A cysteine flanked by two glycines sits in a loop at one side of this binding site, which lies on a gamma-glutamylcyclotransferase family protein from Bacillus taeanensis. The binder is a 65-residue helical miniprotein. Its structures and all effects on binding are estimates from computation, and none has been measured.

Target sequence: MFVYGSLKKKQSNHYFLKDAACVEEHCWTNGKLYDTGCGYPAVEELPREIVYGELYKVNEEQLYKLDSLEDYFGVGKENLYERITQTIYTNSKKYEAYVYVISEKKKHMLKALIENGIWNK

Starting binder: SEAVAREIVDHHAAQAREIADSGESNAKKREMIEFFIWKTRRFGTARAREVIAELEEILKNSVPQ

Co-folded model of the target and the binder:
Amino acid sequence: MFVYGSLKKKQSNHYFLKDAACVEEHCWTNGKLYDTGCGYPAVEELPREIVYGELYKVNEEQLYKLDSLEDYFGVGKENLYERITQTIYTNSKKYEAYVYVISEKKKHMLKALIENGIWNK
Amino acid sequence: SEAVAREIVDHHAAQAREIADSGESNAKKREMIEFFIWKTRRFGTARAREVIAELEEILKNSVPQ
Repeated sequence: MFVYGSLKKKQSNHYFLKDAACVEEHCWTNGKLYDTGCGYPAVEELPREIVYGELYKVNEEQLYKLDSLEDYFGVGKENLYERITQTIYTNSKKYEAYVYVISEKKKHMLKALIENGIWNK
Repeated sequence: SEAVAREIVDHHAAQAREIADSGESNAKKREMIEFFIWKTRRFGTARAREVIAELEEILKNSVPQ
């Protein structure tokens, strides 16, 4: 699982990853990072933009909790986020991992572009 | 599962209480707590309904217009 916002170390929801192995502390994927203005960020799925984050190894129980937290209830449901698979990059290697991206119907929640692709708030 | 839903909605309630006690503007507090109510309502459990009632009371008493 690639995480870029509230699930990162020292962020409000990191509790749900406390028992997950951190595979990469500094990695990135493609996407456009926004502030929602509600105390959390969201990523728009885009091929050329860059968002920075962390990579964790999660089991099925942890994944179910993350899906529930991010309001992903399955394909074709009324979701806040969609869970997709993307390539995750480091300086030395790459991974395939899950990423939560804003659903098409929730894009109106995106307020301010975070140009450097890093959520620090 | 009902146990997972309880864990998540209880976490949302804790975050909402922290926001209510924060230095944020009342407009921001209201927007953030209303977002947690929206997320909590999607679970449809008895515990979710209890949490929603608590958060609505916080908005009414602790986050005035």

The binder's first helix lies along the target's Asn13, Tyr15, Phe16 and the helical stretch from Tyr64 to Leu69. Its second helix reaches the target loops bearing Cys38, Tyr40, Asp71, Phe73 and Leu80. Each round makes one or two substitutions in the best design so far, always on the binder.

## Round 1: Glu7→Asp/Phe35→Met

The binder's Glu7 lies against the target's Tyr15 and Phe16, hydrogen bonds to Tyr15 and forms a salt bridge with Lys65. Phe35 rests on the target's Tyr40, Leu80 and Met109. Carrying Glu7→Asp/Phe35→Met, the binder forms a predicted interaction far weaker than that of the starting design, and it cannot be placed reliably. Aspartate has a shorter reach and methionine lacks a flat ring, so either could be responsible.

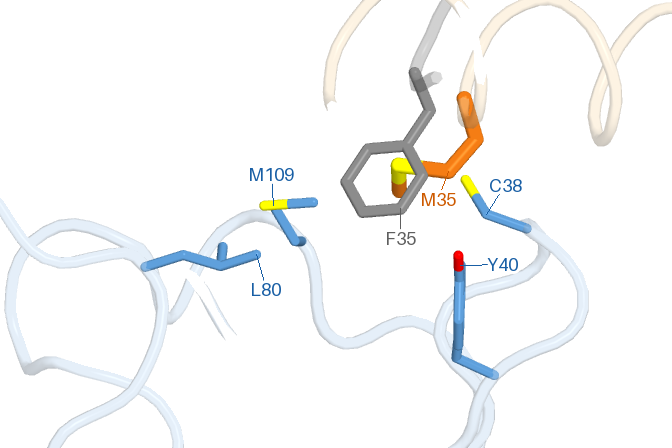
Phe35→Met beside the target's Cys38, Tyr40, Leu80 and Met109, with the old side chain gray, the new one orange and target residues blue. Only one of the repeated predictions is pictured each time, with dashes for its possible hydrogen bonds; a bond that most other predictions lack is treated as absent in the text.

## Round 2: His11→Ser/Phe35→Val

The binder's His11 hydrogen bonds to the target's Asn13 and leans on Phe16, while Phe35 covers the patch around Tyr40. Predicted affinity after His11→Ser/Phe35→Val stands far below that of the starting design. No dependable binding position emerges. Both rings give way to small side chains that probably fall short of the target, though their effects cannot be separated.

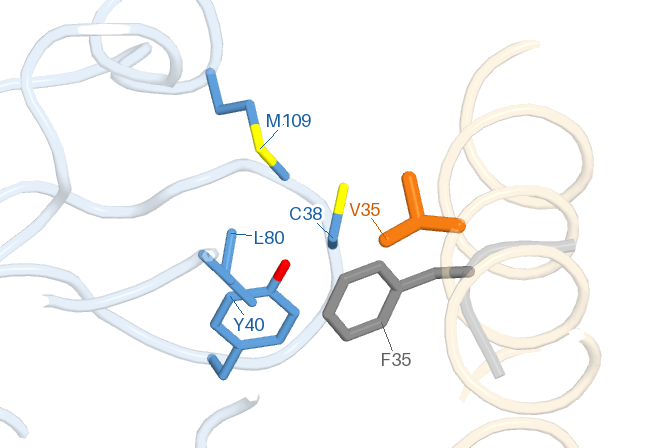
Phe35→Val with the target's Cys38, Tyr40, Leu80 and Met109.

## Round 3: His11→Ala

This substitution changes only the histidine that meets the target's Asn13 and Phe16. Against the target, the His11→Ala variant is predicted to perform far worse than the starting design. Its placement is again uncertain. Alanine suits a helix well, so the likely cause is the missing imidazole, which supplies a hydrogen bond and a flat packing surface together.

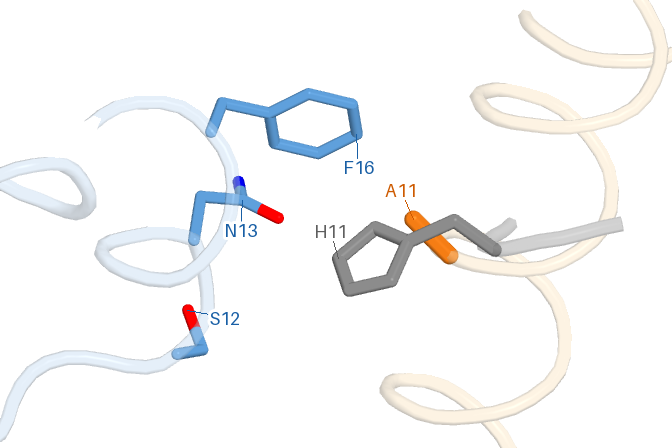
His11→Ala with the target's Ser12, Asn13 and Phe16.

## Round 4: Glu31→Arg

Glu31, on the binder's second helix, rests against the target's Cys38. With Glu31→Arg, the modelled interaction is stronger than that of the starting design, and the substitution is carried forward. Arg31 hydrogen bonds to the backbone of the target's Gly37. Glycine leaves its backbone accessible, and arginine can donate a hydrogen bond to a carbonyl where glutamate cannot, which probably explains the gain.

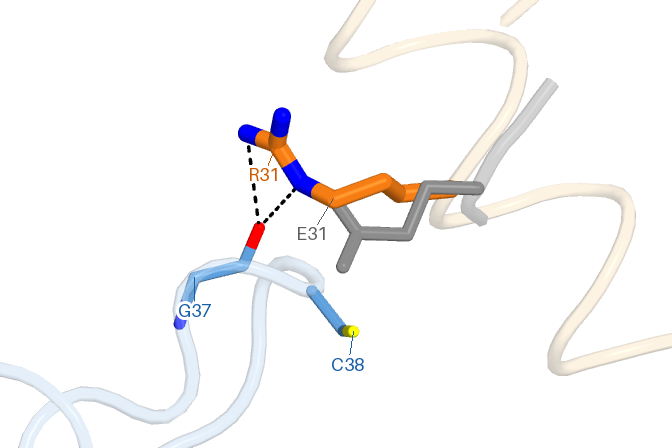
Glu31→Arg with the target's Gly37 and Cys38.

## Round 5: Met32→Leu/Phe35→Trp

The binder's Met32 lies over the target's Cys38 and Gly39, and Phe35 meets Tyr40, Leu80 and Met109. Computed affinity after Met32→Leu/Phe35→Trp falls far below that of the best design so far.

Leu32 reaches only Cys38, while Trp35 keeps all three partners. Elsewhere, the binder's Trp38 leaves the target's Lys106, Phe43 leaves Ser68, and Arg42 comes close to the like charge of Lys106. The bulkier indole or the branched leucine may be shifting the second helix.

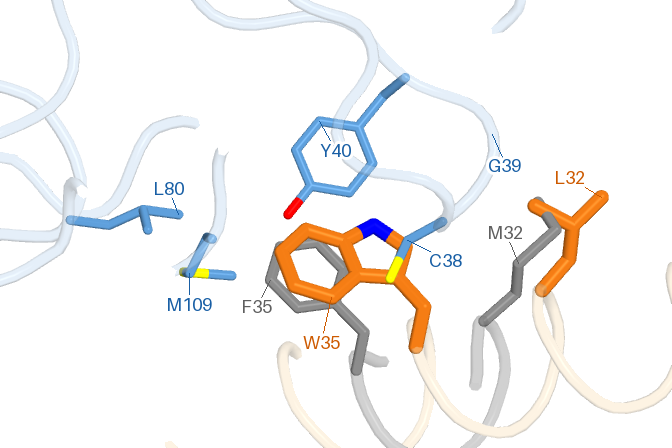
Met32→Leu/Phe35→Trp with the target's Cys38, Gly39, Tyr40, Leu80 and Met109.

## Round 6: Arg31→His/Phe43→Ile

The binder's Arg31 bonds to the backbone of the target's Gly37, and Phe43 sits against Ser68. The Arg31→His/Phe43→Ile variant is expected to perform far worse than the best design so far.

His31 touches Cys38 without the backbone bond, and Ile43 only grazes Ser68. Other contacts rearrange, with the binder's Lys39 losing its salt bridge to the target's Asp71. Shorter side chains at both ends of this contact strip plausibly loosen the helix.

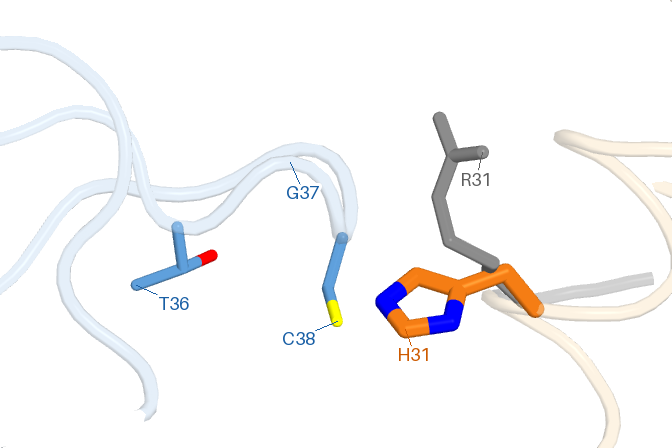
Arg31→His with the target's Thr36, Gly37 and Cys38.

## Round 7: Glu24→Asp/Arg42→Tyr

Glu24, in a binder loop, has no lasting contact with the target. Arg42 lies against the target's Asp71 and Phe73, forming a salt bridge with Asp71 and a hydrogen bond to the Glu78 backbone. Carrying Glu24→Asp/Arg42→Tyr, the binder has a far weaker predicted interaction than the best design so far, with no trustworthy placement. A large, stiff tyrosine may fit this loop poorly, although an effect of Asp24 cannot be excluded.

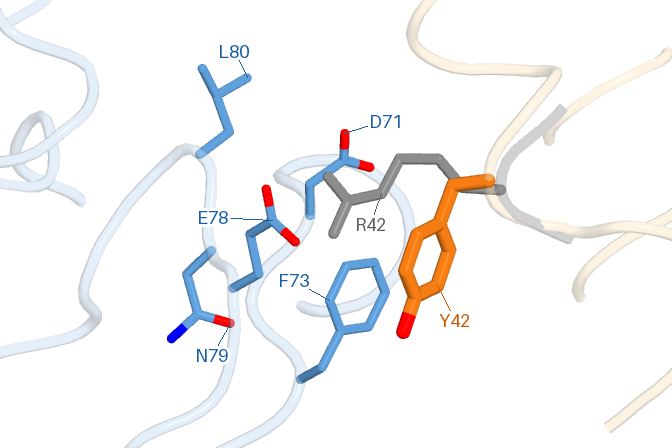
Arg42→Tyr with the target's Asp71, Phe73, Glu78, Asn79 and Leu80.

## Round 8: His12→Arg/Met32→Gln

The binder's His12 only brushes the target's Leu69, and Met32 covers Cys38 and Gly39. Predicted affinity after His12→Arg/Met32→Gln stands above that of the best design so far, and both substitutions are kept.

Arg12 hydrogen bonds to the Leu69 backbone, and Gln32, unbranched near the backbone like methionine, retains both loop contacts. The binder's His11 gains contact with the target's Tyr15, while Lys39 loses its salt bridge to Asp71. The new backbone bond is a plausible benefit, but neither substitution is tested alone.

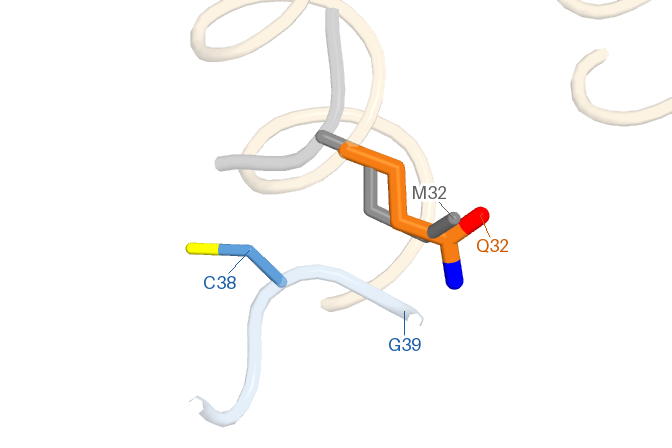
Met32→Gln with the target's Cys38 and Gly39.

## Round 9: Ala13→Leu/Glu24→Leu

Neither Ala13, in the binder's first helix, nor Glu24, in its loop, makes steady contact with the target. The Ala13→Leu/Glu24→Leu variant is predicted to perform on par with the best design so far and is not kept. Both leucines stay clear of the target, so their hydrophobic surface presumably adds nothing to the interface.

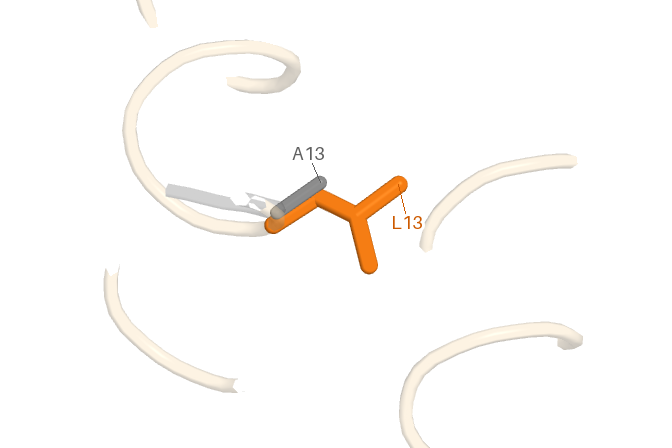
Ala13→Leu, with no target residue near enough to draw.

## Round 10: Glu7→Leu

The binder's Glu7 touches the target's Phe16, hydrogen bonds to Tyr15 and pairs with Lys65. With Glu7→Leu, the computed interaction is far weaker than that of the best design so far.

Leu7 still touches Phe16 and Lys65 but makes neither polar bond, and the binder's His11 also loses contact with Tyr15. This single change suggests that hydrophobic contact cannot stand in for a carboxylate reaching both the tyrosine and the lysine.

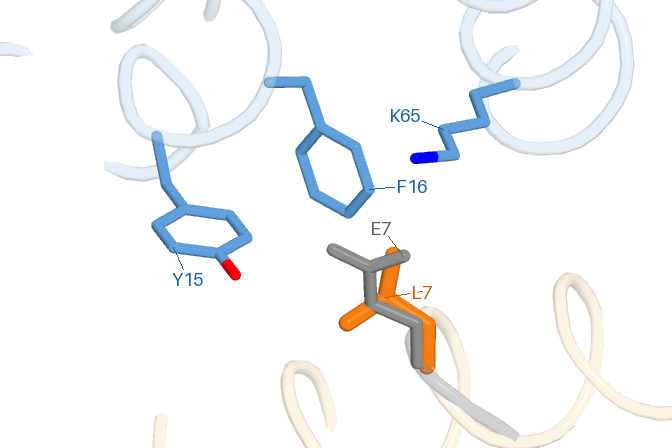
Glu7→Leu with the target's Tyr15, Phe16 and Lys65.

## Round 11: Arg42→His

The binder's Arg42 engages the target's Asp71, Phe73 and Glu78 backbone. Expected affinity after Arg42→His stands about level with that of the best design so far, which keeps its arginine. His42 retains only the contact with Phe73. The salt bridge and hydrogen bond therefore seem dispensable here, perhaps because water competes for these polar groups and the compact ring packs adequately.

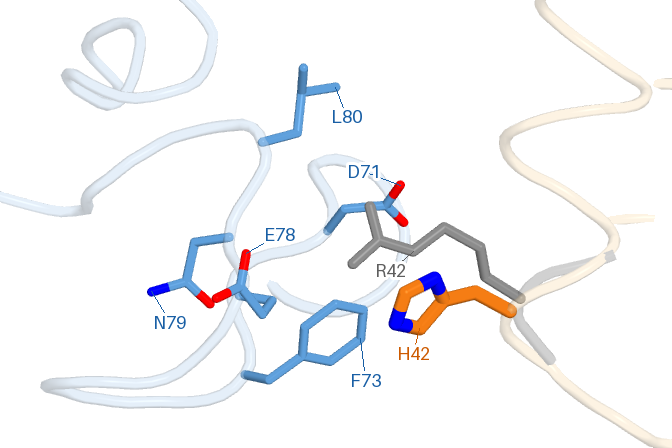
Arg42→His with the target's Asp71, Phe73, Glu78, Asn79 and Leu80.

## Round 12: Glu7→Pro/Phe43→Tyr

The binder's Glu7 links the target's Tyr15 and Lys65, and Phe43 rests against Ser68. Against the target, the Glu7→Pro/Phe43→Tyr variant is predicted to do far worse than the best design so far. No reliable complex emerges. Proline removes the carboxylate and tends to distort a helix, which could account for the result. The effect of the added hydroxyl at position 43 remains unknown.

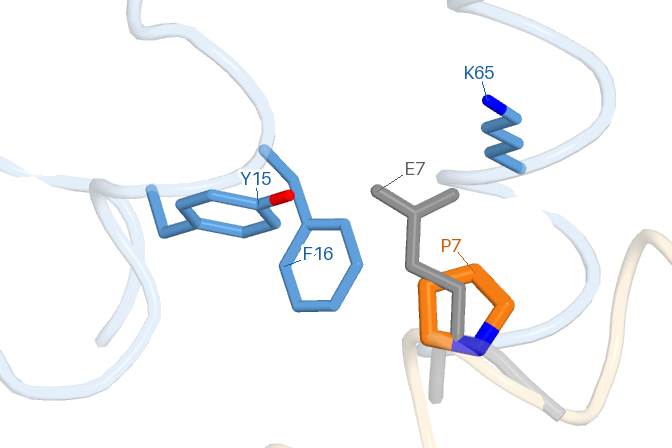
Glu7→Pro with the target's Tyr15, Phe16 and Lys65.

## Round 13: Arg12→Trp/Arg42→Met

The binder's Arg12 bonds to the backbone of the target's Leu69, and Arg42 meets Asp71, Phe73 and Glu78. Carrying Arg12→Trp/Arg42→Met, the binder forms a modelled interaction far weaker than that of the best design so far.

Trp12 lies against Leu69 without the hydrogen bond, Met42 touches only Phe73, and the binder's His11 loses the target's Tyr15. Since histidine at position 42 gives up the same contacts at little predicted cost, the bulky Trp12 is the likelier cause, though methionine may contribute.

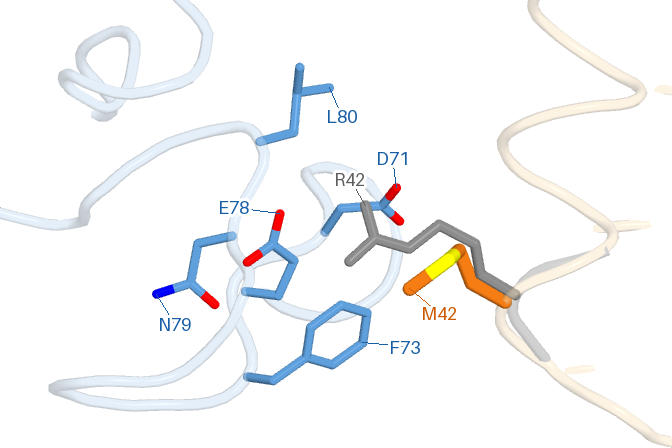
Arg42→Met with the target's Asp71, Phe73, Glu78, Asn79 and Leu80.

## Round 14: Gln15→His/Lys39→Leu

The binder's Gln15 hydrogen bonds to the target's Ser12, while Lys39 now just skims Leu69 and Asp71. Predicted affinity after Gln15→His/Lys39→Leu stands above that of the best design so far, and the pair is carried forward.

His15 rests against Ser12, and Leu39 against Asp71. With its salt bridge already gone, the lysine may have offered less than a compact, helix-favoring leucine. The gain could equally come from the histidine.

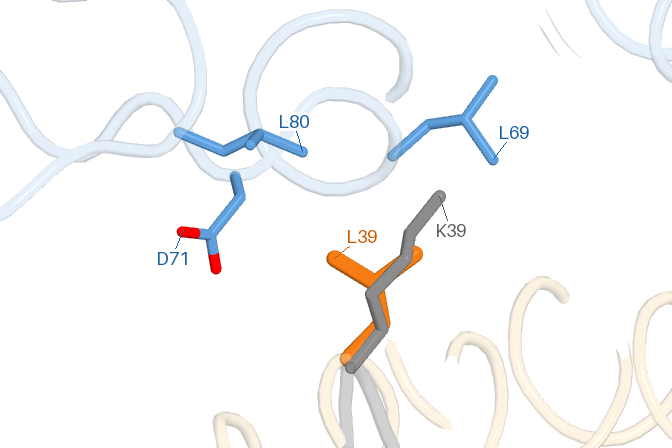
Lys39→Leu with the target's Leu69, Asp71 and Leu80.

## Round 15: Ile52→Val

Ile52 sits in the binder's third helix, with no persistent target contact. The Ile52→Val variant is expected to perform about as well as the best design so far and is not adopted. Valine also stays off the target, and losing one methylene probably disturbs the fold little.

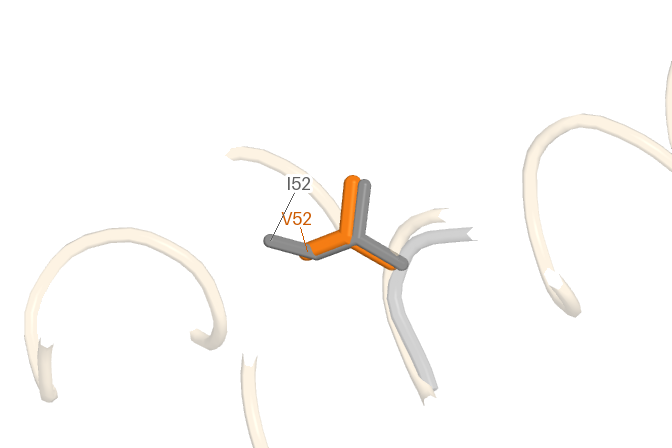
Ile52→Val, with no target residue within drawing range.

## Round 16: Asn61→Pro

Asn61, near the end of the binder's third helix, has no regular partner on the target. With Asn61→Pro, the predicted interaction is weaker than that of the best design so far. Pro61 has no partner either, so the contacts do not explain the drop. Proline may unsettle the end of the helix.

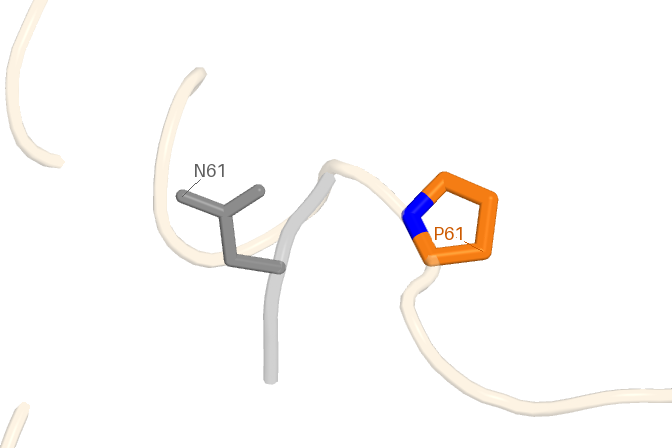
Asn61→Pro, with the old binder laid onto the new pose and no target residue close enough to draw.

## Round 17: Glu7→Lys/Ile8→Ala

The binder's Glu7 bonds to the target's Tyr15 and Lys65, and Ile8 nestles among Phe16, Ser68 and Leu69. Computed affinity after Glu7→Lys/Ile8→Ala lies far below that of the best design so far, and the binder's position is uncertain. Lysine would face the like charge of Lys65, and alanine would leave a hydrophobic gap. Either could be costly.

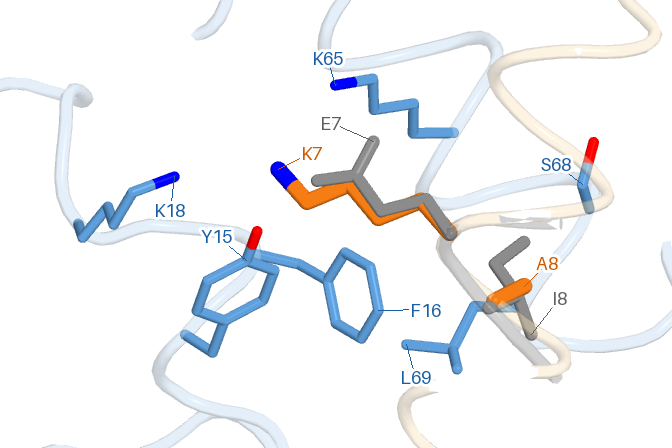
Glu7→Lys/Ile8→Ala laid onto the earlier design's pose, with the target's Tyr15, Phe16, Lys18, Lys65, Ser68 and Leu69.

## The final design and the target's preferences

The best design overall comes from round 14 and carries His12→Arg/Gln15→His/Glu31→Arg/Met32→Gln/Lys39→Leu. It is predicted to bind far better than the starting design, with a confidently modelled interface.

Final binder: SEAVAREIVDHRAAHAREIADSGESNAKKRRQIEFFIWLTRRFGTARAREVIAELEEILKNSVPQ

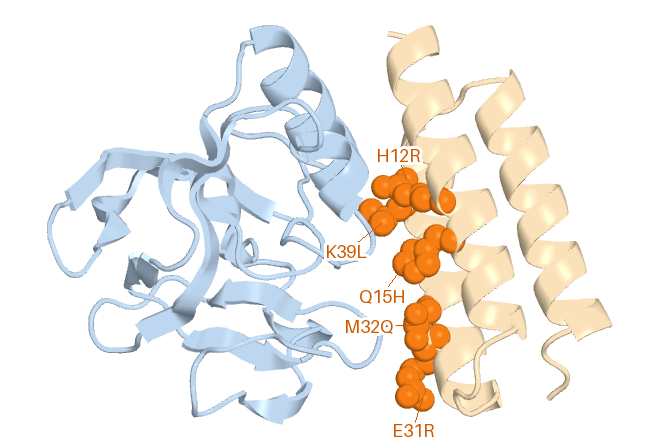
The final complex, with the target pale blue, the binder pale orange and side chains that differ from the start as orange spheres.

On the binder's first helix, the predictions favor glutamate at position 7, between the target's Tyr15 and Lys65, and histidine at 11, against Asn13 and Phe16. Single substitutions support both. The binder's Val4 and Ile8 supply hydrophobic contact alongside them, though neither is tested alone.

On the second helix, they favor arginine at 31, reaching the backbone of the target's Gly37. The binder's Arg12 makes a similar bond to Leu69, but its support, like that for His15, Gln32 and Leu39, comes from paired changes. Phe35, over the target's Tyr40, Leu80 and Met109, and Phe43, against Ser68, appear worth keeping, although every replacement comes with a second substitution. The binder's Trp38 contacts Leu80 and Lys106 and is never varied. Position 42 accepts arginine or histidine beside the target's Phe73.

The predictions argue against removing the carboxylate at binder position 7, shrinking the side chain at 11 or placing proline at 61. More tentatively, they disfavor tryptophan at 12 or 35 and tyrosine at 42. Adding hydrophobic side chains where they cannot reach the target brings no predicted gain.